# Tuning a minibinder against a DNA repair methyltransferase

The target is methylated-DNA--protein-cysteine methyltransferase from Thalassospira, a type of enzyme that repairs DNA by moving an alkyl group from a damaged base onto one of its own cysteines. The binding site lies mostly near the start of the chain, where beta strands and their neighboring loops present a mix of hydrophobic and acidic side chains.

Target sequence, possibly one domain of the full protein: MPQISINTPVGAITVFAFEDQIVALDWGFVDEIESTAVLEEAKKQLTAYFAGQLTRFDLPLAPDGTDFQKAVWDAMCQIPAGKTATYKDLATVAGSPKAFQSVGTACGLNPIPIIIPCHRVLASGDKPGGYSGQGGLETKRTLLKIEGVDLPLGSDQGSFDL

Starting design, a helical minibinder of 81 residues: SLLSEIEEVLEGVDDARARARLELKIFRKYIRKRFRGEDPDVFTERDMEELEEEARKYLDEEEVEEFMELLRELKEELRRR

Folding the sequences together gives this model.
């Protein structure tokens, strides 16, 4: 499996590719490196993102999931850096406006976090929701701060289980 | 390594897309276990069920049975370590 590991301000991450498409991003470091052109481009863009020099990823993505989950993840990719959306907003765009609980599930199952910007999705206008990546809500807050969004400290302590 | 042992199990899967999806799912489980401080060499019954479910998306019933048999052999081998 082609993969590359990257040290970032939010921890070590590993990006996975198949057939020249990004298929996953997980926290952790893999000692065995099998890089490709698309993975080197992902590393370049992630490095620029964390330096505050990139606001939109331009990478070929192939996340695996249900048609609904893919619609939710595609809708997330349309949220600009510096903006946020709610579960209700995404449920509407994904064609199932009453399915906001299923949107929350799709956010937690995002196979390519950071690049698919689930950190830009809030439970509601006032509630940050959770984050399933390393560091939980603090990582979500850090990513949003890179993008110029100050997320207030909420009572929602982080609660997607890994 | 566990990763090379997984590659050997997957050599029994002829469909290249199926192999890649199963490899990805196994590799992500491995990384998650390391991230959580769990033993990455332990496949739980839930792990086995999830891998079987993934295999059924791409493989016929006979191929799934062959894959699951090889995976059970690997699980038993890892348990002995």
């Amino acid at each position: 499996m082609p993969q590359i590991s990257i040290n970032t301000p939010v921890g070590a991450i590993t990006v996975f590719a198949f057939e020249d498409q990004i298929v996953a991003l997980d926290w952790g470091f893999v000692d065995e490196i099998e890089s490709t052109a698309v993975l080197e481009e992902a590393k370049k863009q992630l490095t620029a993102y964390f330096a505050g020099q990139l606001t939109r990823f331009d990478l070929p993505l192939a996340p695996d999931g249900t048609d609904f989950q893919k619609a939710v993840w595609d809708a997330m990719c349309q949220i600009p850096a510096g903006k946020t959306a709610t579960y209700k907003d995404l449920a509407t765009v994904a064609g199932s406006p009453k399915a906001f609980q299923s949107v929350g599930t799709a956010c937690g199952l995002n196979p390519i976090p950071i690049i698919i910007p689930c950190h830009r999705v809030l439970a509601s206008g006032d509630k940050p929701g959770g984050y399933s990546g390393q560091g939980g809500l603090e990582t979500k807050r850090t990513l949003l701060k890179i993008e110029g969004v100050d997320l207030p400290l909420g009572s929602d302590q982080g609660s997607f289980d890994l | 390594s566990l990763l090379s042992e997984i590659e050997e199990v997957l050599e029994g899967v002829d469909d290249a897309r199926a192999r890649a999806r199963l490899e990805l799912k196994i590799f992500r489980k491995y990384i998650r276990k390391r991230f959580r401080g769990e033993d990455p060499d332990v496949f739980t019954e839930r792990d086995m069920e999830e891998l079987e479910e993934e295999a059924r998306k791409y493989l016929d019933e006979e191929e799934v049975e062959e894959f699951m048999e090889l995976l059970r052999e690997l699980k038993e081998e890892l348990r002995r370590r």

The binder lays its second helix across the site, facing target residues that include F16, F18, V23 and D26 in the strands and M1 and V30 in the loops. Each variant is made from the current lead, meaning the best design so far, and compared with it. All structures and binding effects here are computed rather than measured, however plausible they look.

## 1. L24F

L24F makes the binder less likely to bind than the starting design, by the model. Binder L24 sits in the middle of helix 2, nestled against the target's M1, F16 and V23. With phenylalanine there, the model cannot place the binder reliably. The side chain is still hydrophobic, so the trouble may be the size and shape of its flat ring.

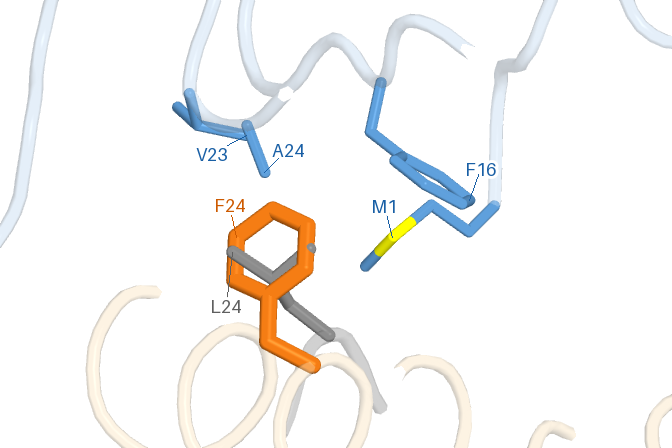
L24F beside target M1, F16, V23 and A24, with the old side chain in gray, the new one in orange and target residues in blue. Only one of the repeated predictions is pictured each time, with dashes for its possible hydrogen bonds; the description keeps to bonds found in a majority of the models.

## 2. L3K

With L3K, the predicted chance of binding stays about the same. Binder L3, on helix 1, only grazes target E32, and the lysine similarly brushes target E34. A positive charge could suit these acidic neighbors, but it probably sits too far out to matter. The mutation is not kept.

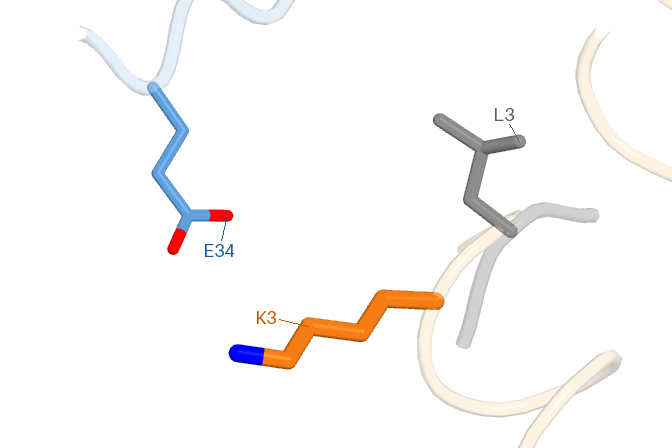
L3K near target E34, with the old binder laid onto the new pose.

## 3. I31Y

The model finds I31Y about as likely to bind as the current lead. On helix 2, binder I31 rests against target T14, F16 and V30, and tyrosine keeps the latter two. Elsewhere, binder R32 reaches target D26, binder R36 meets target W27, and binder F35 moves from target W27 to F29, while binder E23 lets go of target M1. These gains and losses may cancel, and isoleucine stays.

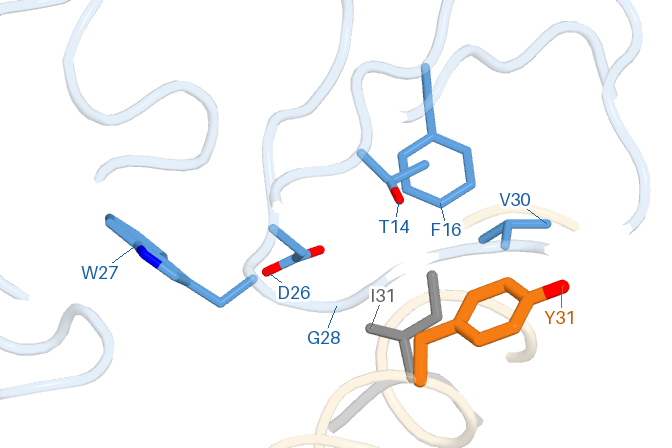
I31Y with target T14, F16, D26, W27, G28 and V30.

## 4. L24Y

Binding becomes less likely with L24Y, according to the model. Leucine's fit against target M1, F16 and V23 gives way to an uncertain placement of the whole binder. Tyrosine brings a bulky ring and a hydroxyl that is costly to bury without a partner, and either could disturb this hydrophobic patch.

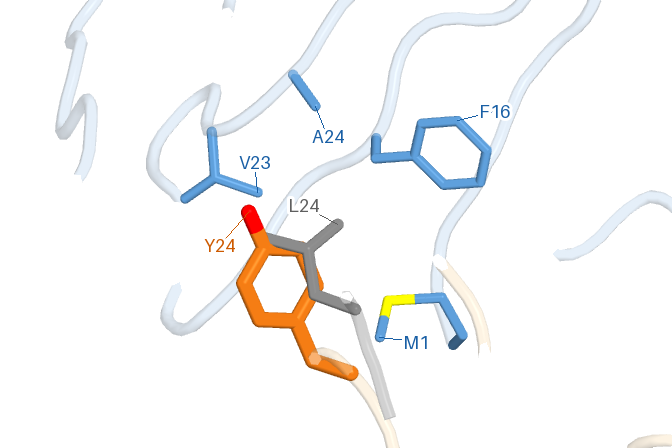
L24Y beside target M1, F16, V23 and A24.

## 5. L24P

L24P lowers the modelled likelihood of binding, and no dependable complex emerges. Proline lacks the backbone hydrogen that a helix needs for its internal bonding. It may therefore distort helix 2 as well as give up leucine's reach toward target M1, F16 and V23.

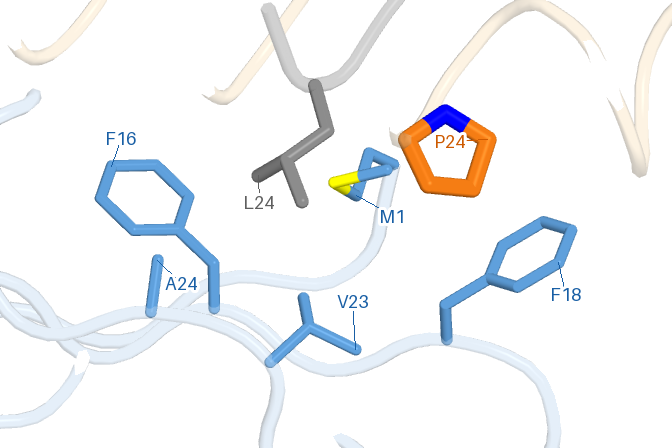
L24P among target M1, F16, F18, V23 and A24.

## 6. L24E

The L24E variant is less likely to bind, by the model, and its position on the target is unresolved. Glutamate puts a charge where leucine meets the oily side chains of target M1, F16 and V23. Stripping water from a carboxylate there probably costs more than the patch can repay.

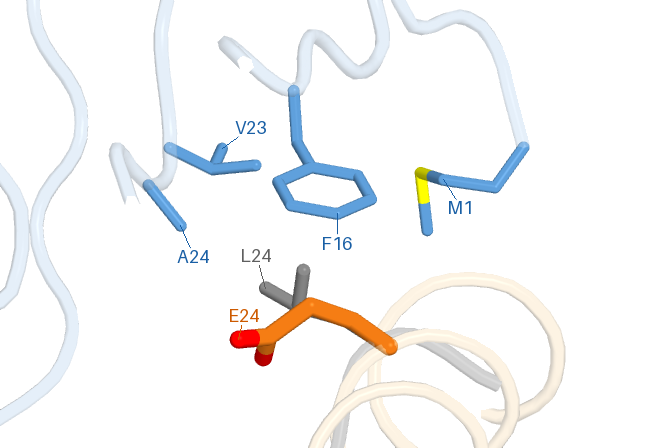
L24E laid onto the earlier design's pose, near target M1, F16, V23 and A24.

## 7. L24A

Trimming the side chain with L24A leaves the binder less likely to bind in the prediction. The model again settles on no trustworthy arrangement. Alanine suits helices and is too small to crowd anything, which suggests that leucine contributes by filling the space between target M1, F16 and V23.

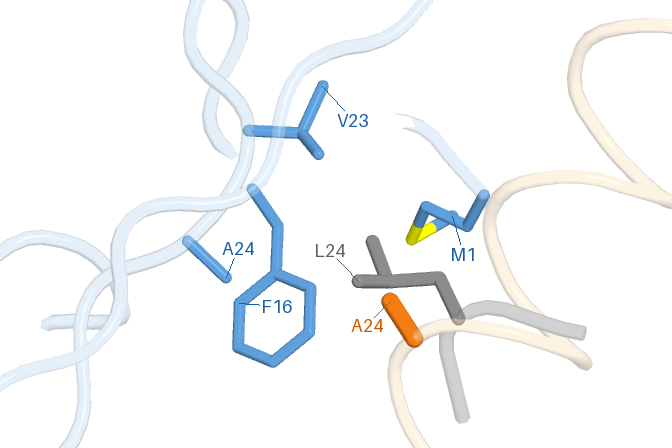
L24A facing target M1, F16, V23 and A24.

## 8. R36N

R36N leaves the modelled odds of binding essentially unchanged. Binder R36, in the loop after helix 2, only skims target D161 and L162. Asparagine instead leans on target W27 and hydrogen bonds to its backbone. Binder F35 trades target W27 for F29, and binder E54 no longer sits near the like charge of target D64. These changes look helpful, so the contacts do not explain the flat result. Arginine stays.

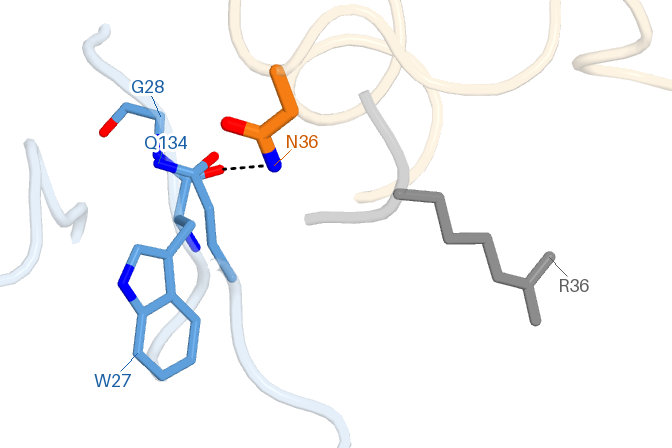
R36N near target W27, G28 and Q134, with the old binder laid onto the new pose.

## 9. R28W

By the model, R28W is less likely to bind. Binder R28, a helical turn beyond L24, lies along target A24 and D26 and forms a salt bridge with that aspartate. Tryptophan is bulky and cannot supply the charge, which may be why the variant has no convincing docked position.

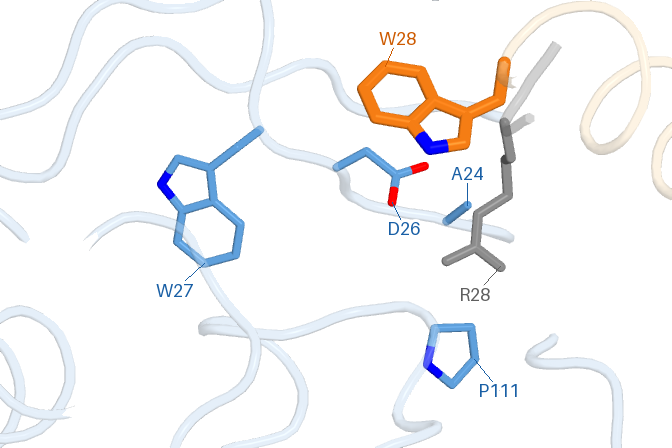
R28W laid onto the earlier design's pose, with target A24, D26, W27 and P111.

## 10. R28F

The predicted chance of binding falls with R28F, and the geometry of the complex becomes uncertain. Phenylalanine could in principle cover target A24, but it offers nothing to the carboxylate of target D26. Hydrophobic surface seems a poor substitute for arginine's salt bridge.

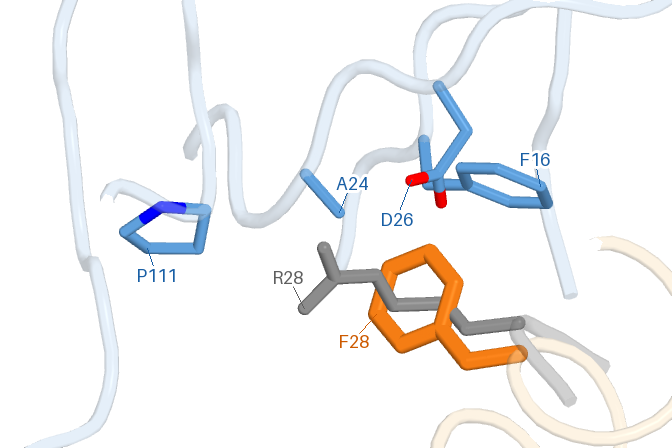
R28F laid onto the earlier design's pose, with target F16, A24, D26 and P111.

## 11. L24M

L24M comes out of the model as less likely to bind, with no reliable placement. Methionine is hydrophobic and close to leucine in size, so oiliness alone does not appear to satisfy target M1, F16 and V23. Taken with the other mutations here, this points to a preference for leucine's compact, branched shape.

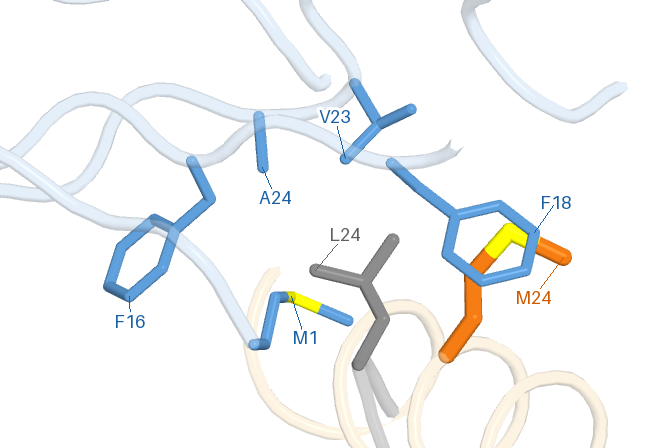
L24M among target M1, F16, F18, V23 and A24.

## 12. R28H

With R28H, the model judges binding less likely and cannot dock the binder with confidence. Histidine is polar, but shorter than arginine and mostly uncharged at neutral pH. Like the other rings tried here, it probably cannot replace the salt bridge to target D26. The starting design remains the current lead.

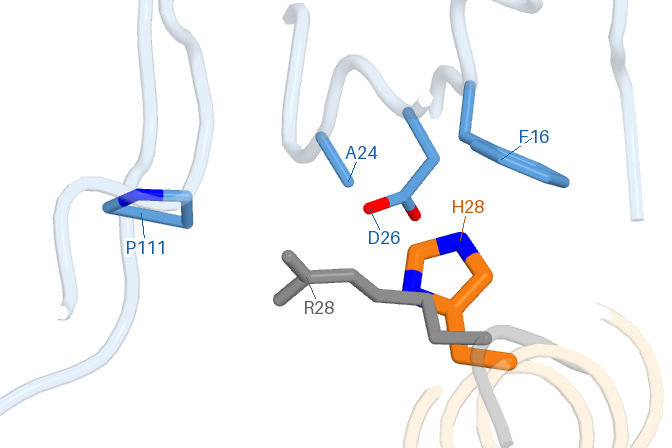
R28H laid onto the earlier design's pose, with target F16, A24, D26 and P111.

## 13. F35Y

F35Y makes the design far more likely to bind, by the model, and it becomes the current lead. At the end of helix 2, binder F35 touches target W27 and Q134, whereas tyrosine settles against target A12, G28 and F29. The like-charge pairing of binder E54 with target D64 disappears. Binder E23 also loses its hydrogen bond to the target M1 backbone, and binder R28 lies less snugly on target D26.

The added hydroxyl may favor a ring position beside the target loop, where glycine leaves the backbone accessible. The contacts alone do not explain why the gain is so large.

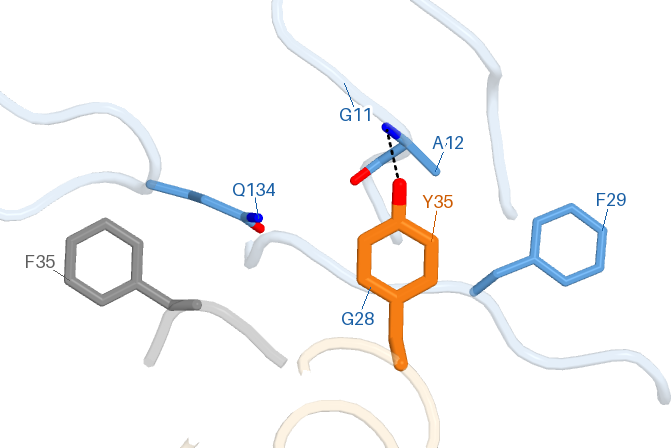
F35Y with target G11, A12, G28, F29 and Q134, the old binder laid onto the new pose.

## 14. F27Y

Adding F27Y makes little difference to the predicted likelihood of binding. In the current lead, binder F27 on helix 2 contacts target M1, Q3 and F16. Tyrosine holds on to target M1 and F16 and exchanges Q3 for V30. The shared ring seems to do the work, with the hydroxyl merely tolerated, and the mutation is not carried forward.

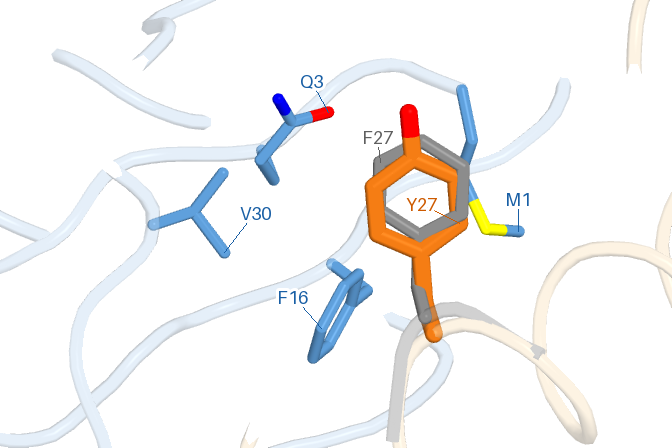
F27Y beside target M1, Q3, F16 and V30.

## 15. I31L

The I31L variant is more likely to bind, by the model, so this mutation joins F35Y in the current lead. Binder I31 touches target F16, D26, G28 and V30, and leucine swaps the D26 contact for F29. Binder Y35 now hydrogen bonds to the backbone of target F29, and binder F27 shifts from target Q3 to V30.

There are apparent costs: binder R34 loses a salt bridge to target D31, binder R28 leaves target F16, and binder E7 approaches the like charge of target E32. Leucine branches farther from the backbone than isoleucine, which may seat the helix against the loop well enough to outweigh them.

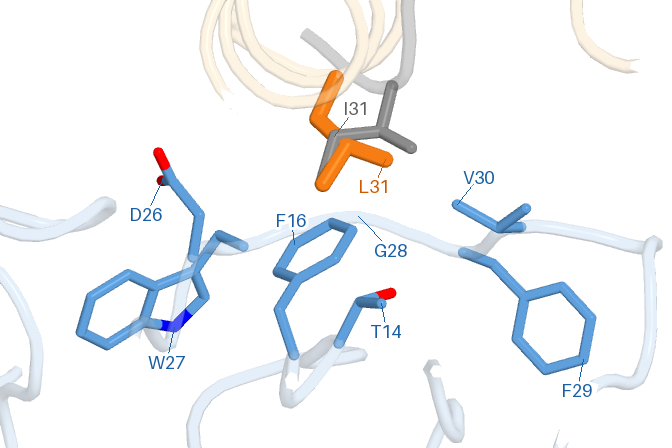
I31L with target F16, D26, G28, F29, V30 and their neighbors.

## 16. F27V

The model rates F27V far less likely to bind than the current lead. Binder F27 spans target M1, F16 and V30, while valine reaches only F16. Since tyrosine is tolerated here in the previous lead, the position appears to need the breadth of a ring. Valine's weaker preference for helices may add to the loss.

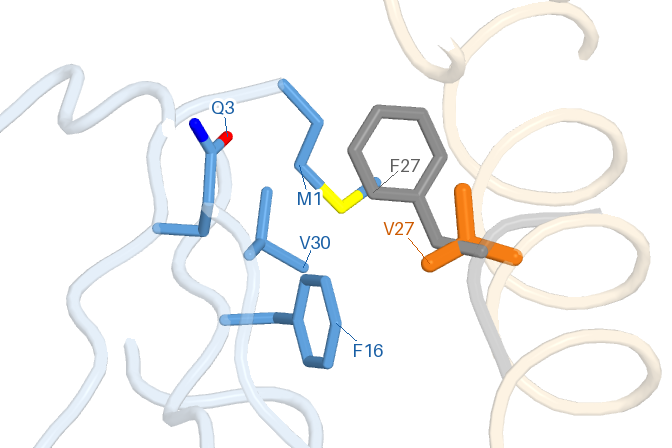
F27V facing target M1, Q3, F16 and V30.

## 17. R28K

R28K sharply reduces the predicted chance of binding. Lysine still touches target D26, but arginine's salt bridge is gone, and separating binder E7 from target E32 does not compensate. Positive charge alone is apparently insufficient. Arginine's longer reach and forked tip probably let it engage the carboxylate from this spot on the helix.

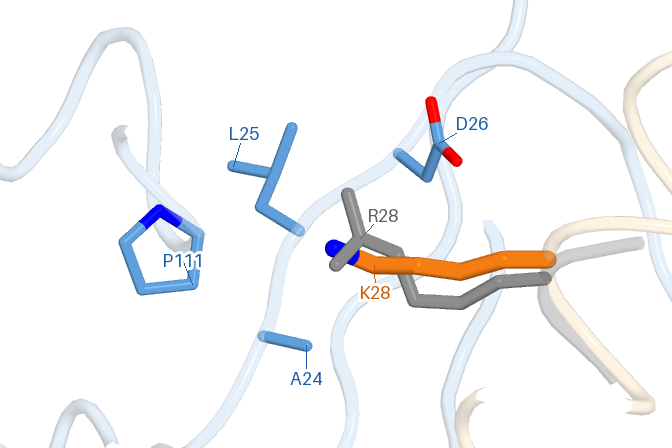
R28K near target A24, L25, D26 and P111.

## 18. A20W

A20W is less likely to bind, by the model, and is not kept. Binder A20, early in helix 2, sits against target F18. Tryptophan retains that contact and adds target M1 and V23, so the contacts do not account for the decline. One possibility is that the large ring crowds the patch that binder L24 occupies.

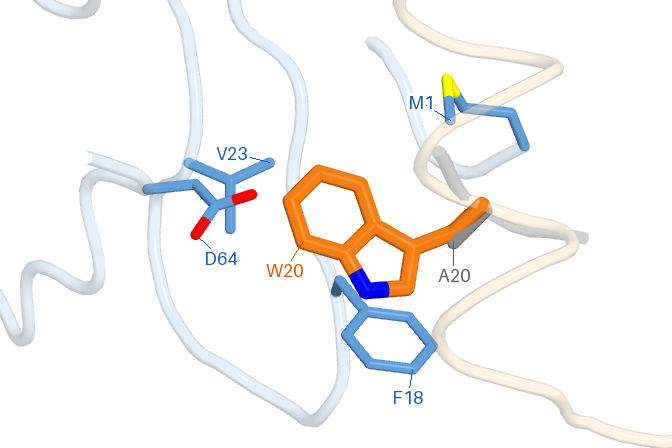
A20W with target M1, F18, V23 and D64.

## The final design

The best design carries F35Y/I31L and is far more likely to bind than the starting design, by the model. Its interface is predicted with confidence.

Final sequence: SLLSEIEEVLEGVDDARARARLELKIFRKYLRKRYRGEDPDVFTERDMEELEEEARKYLDEEEVEEFMELLRELKEELRRR

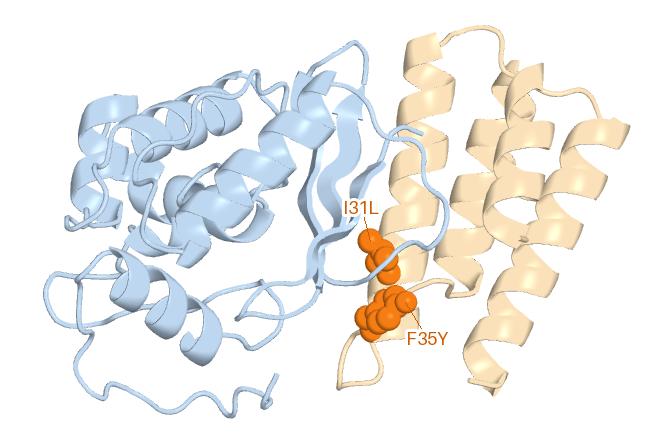
The whole final complex, with the target in pale blue, the binder in pale orange and the F35Y/I31L side chains as orange spheres.

## What this target wants from a binder

The predictions favor a helix with a closely fitted hydrophobic face, in which binder positions 24, 27 and 31 gather around target F16. Leucine beats every replacement tried at 24. Position 27 does best with an aromatic ring, and 31 prefers leucine to isoleucine when Y35 is present. Tyrosine at 35, lying against target G28 and F29, brings the largest predicted gain.

Beside that face, the predictions favor arginine at binder position 28, paired with target D26. In the final model, binder R32 and R36 also bridge to that aspartate, while binder R17 and R21 pair with target E19 and D64, though no variant isolates the value of those bridges.

On the binder, the model argues against replacing L24 or R28, even with relatives as close as methionine and lysine, against shrinking F27 to valine, and against putting a side chain as bulky as tryptophan at position 20.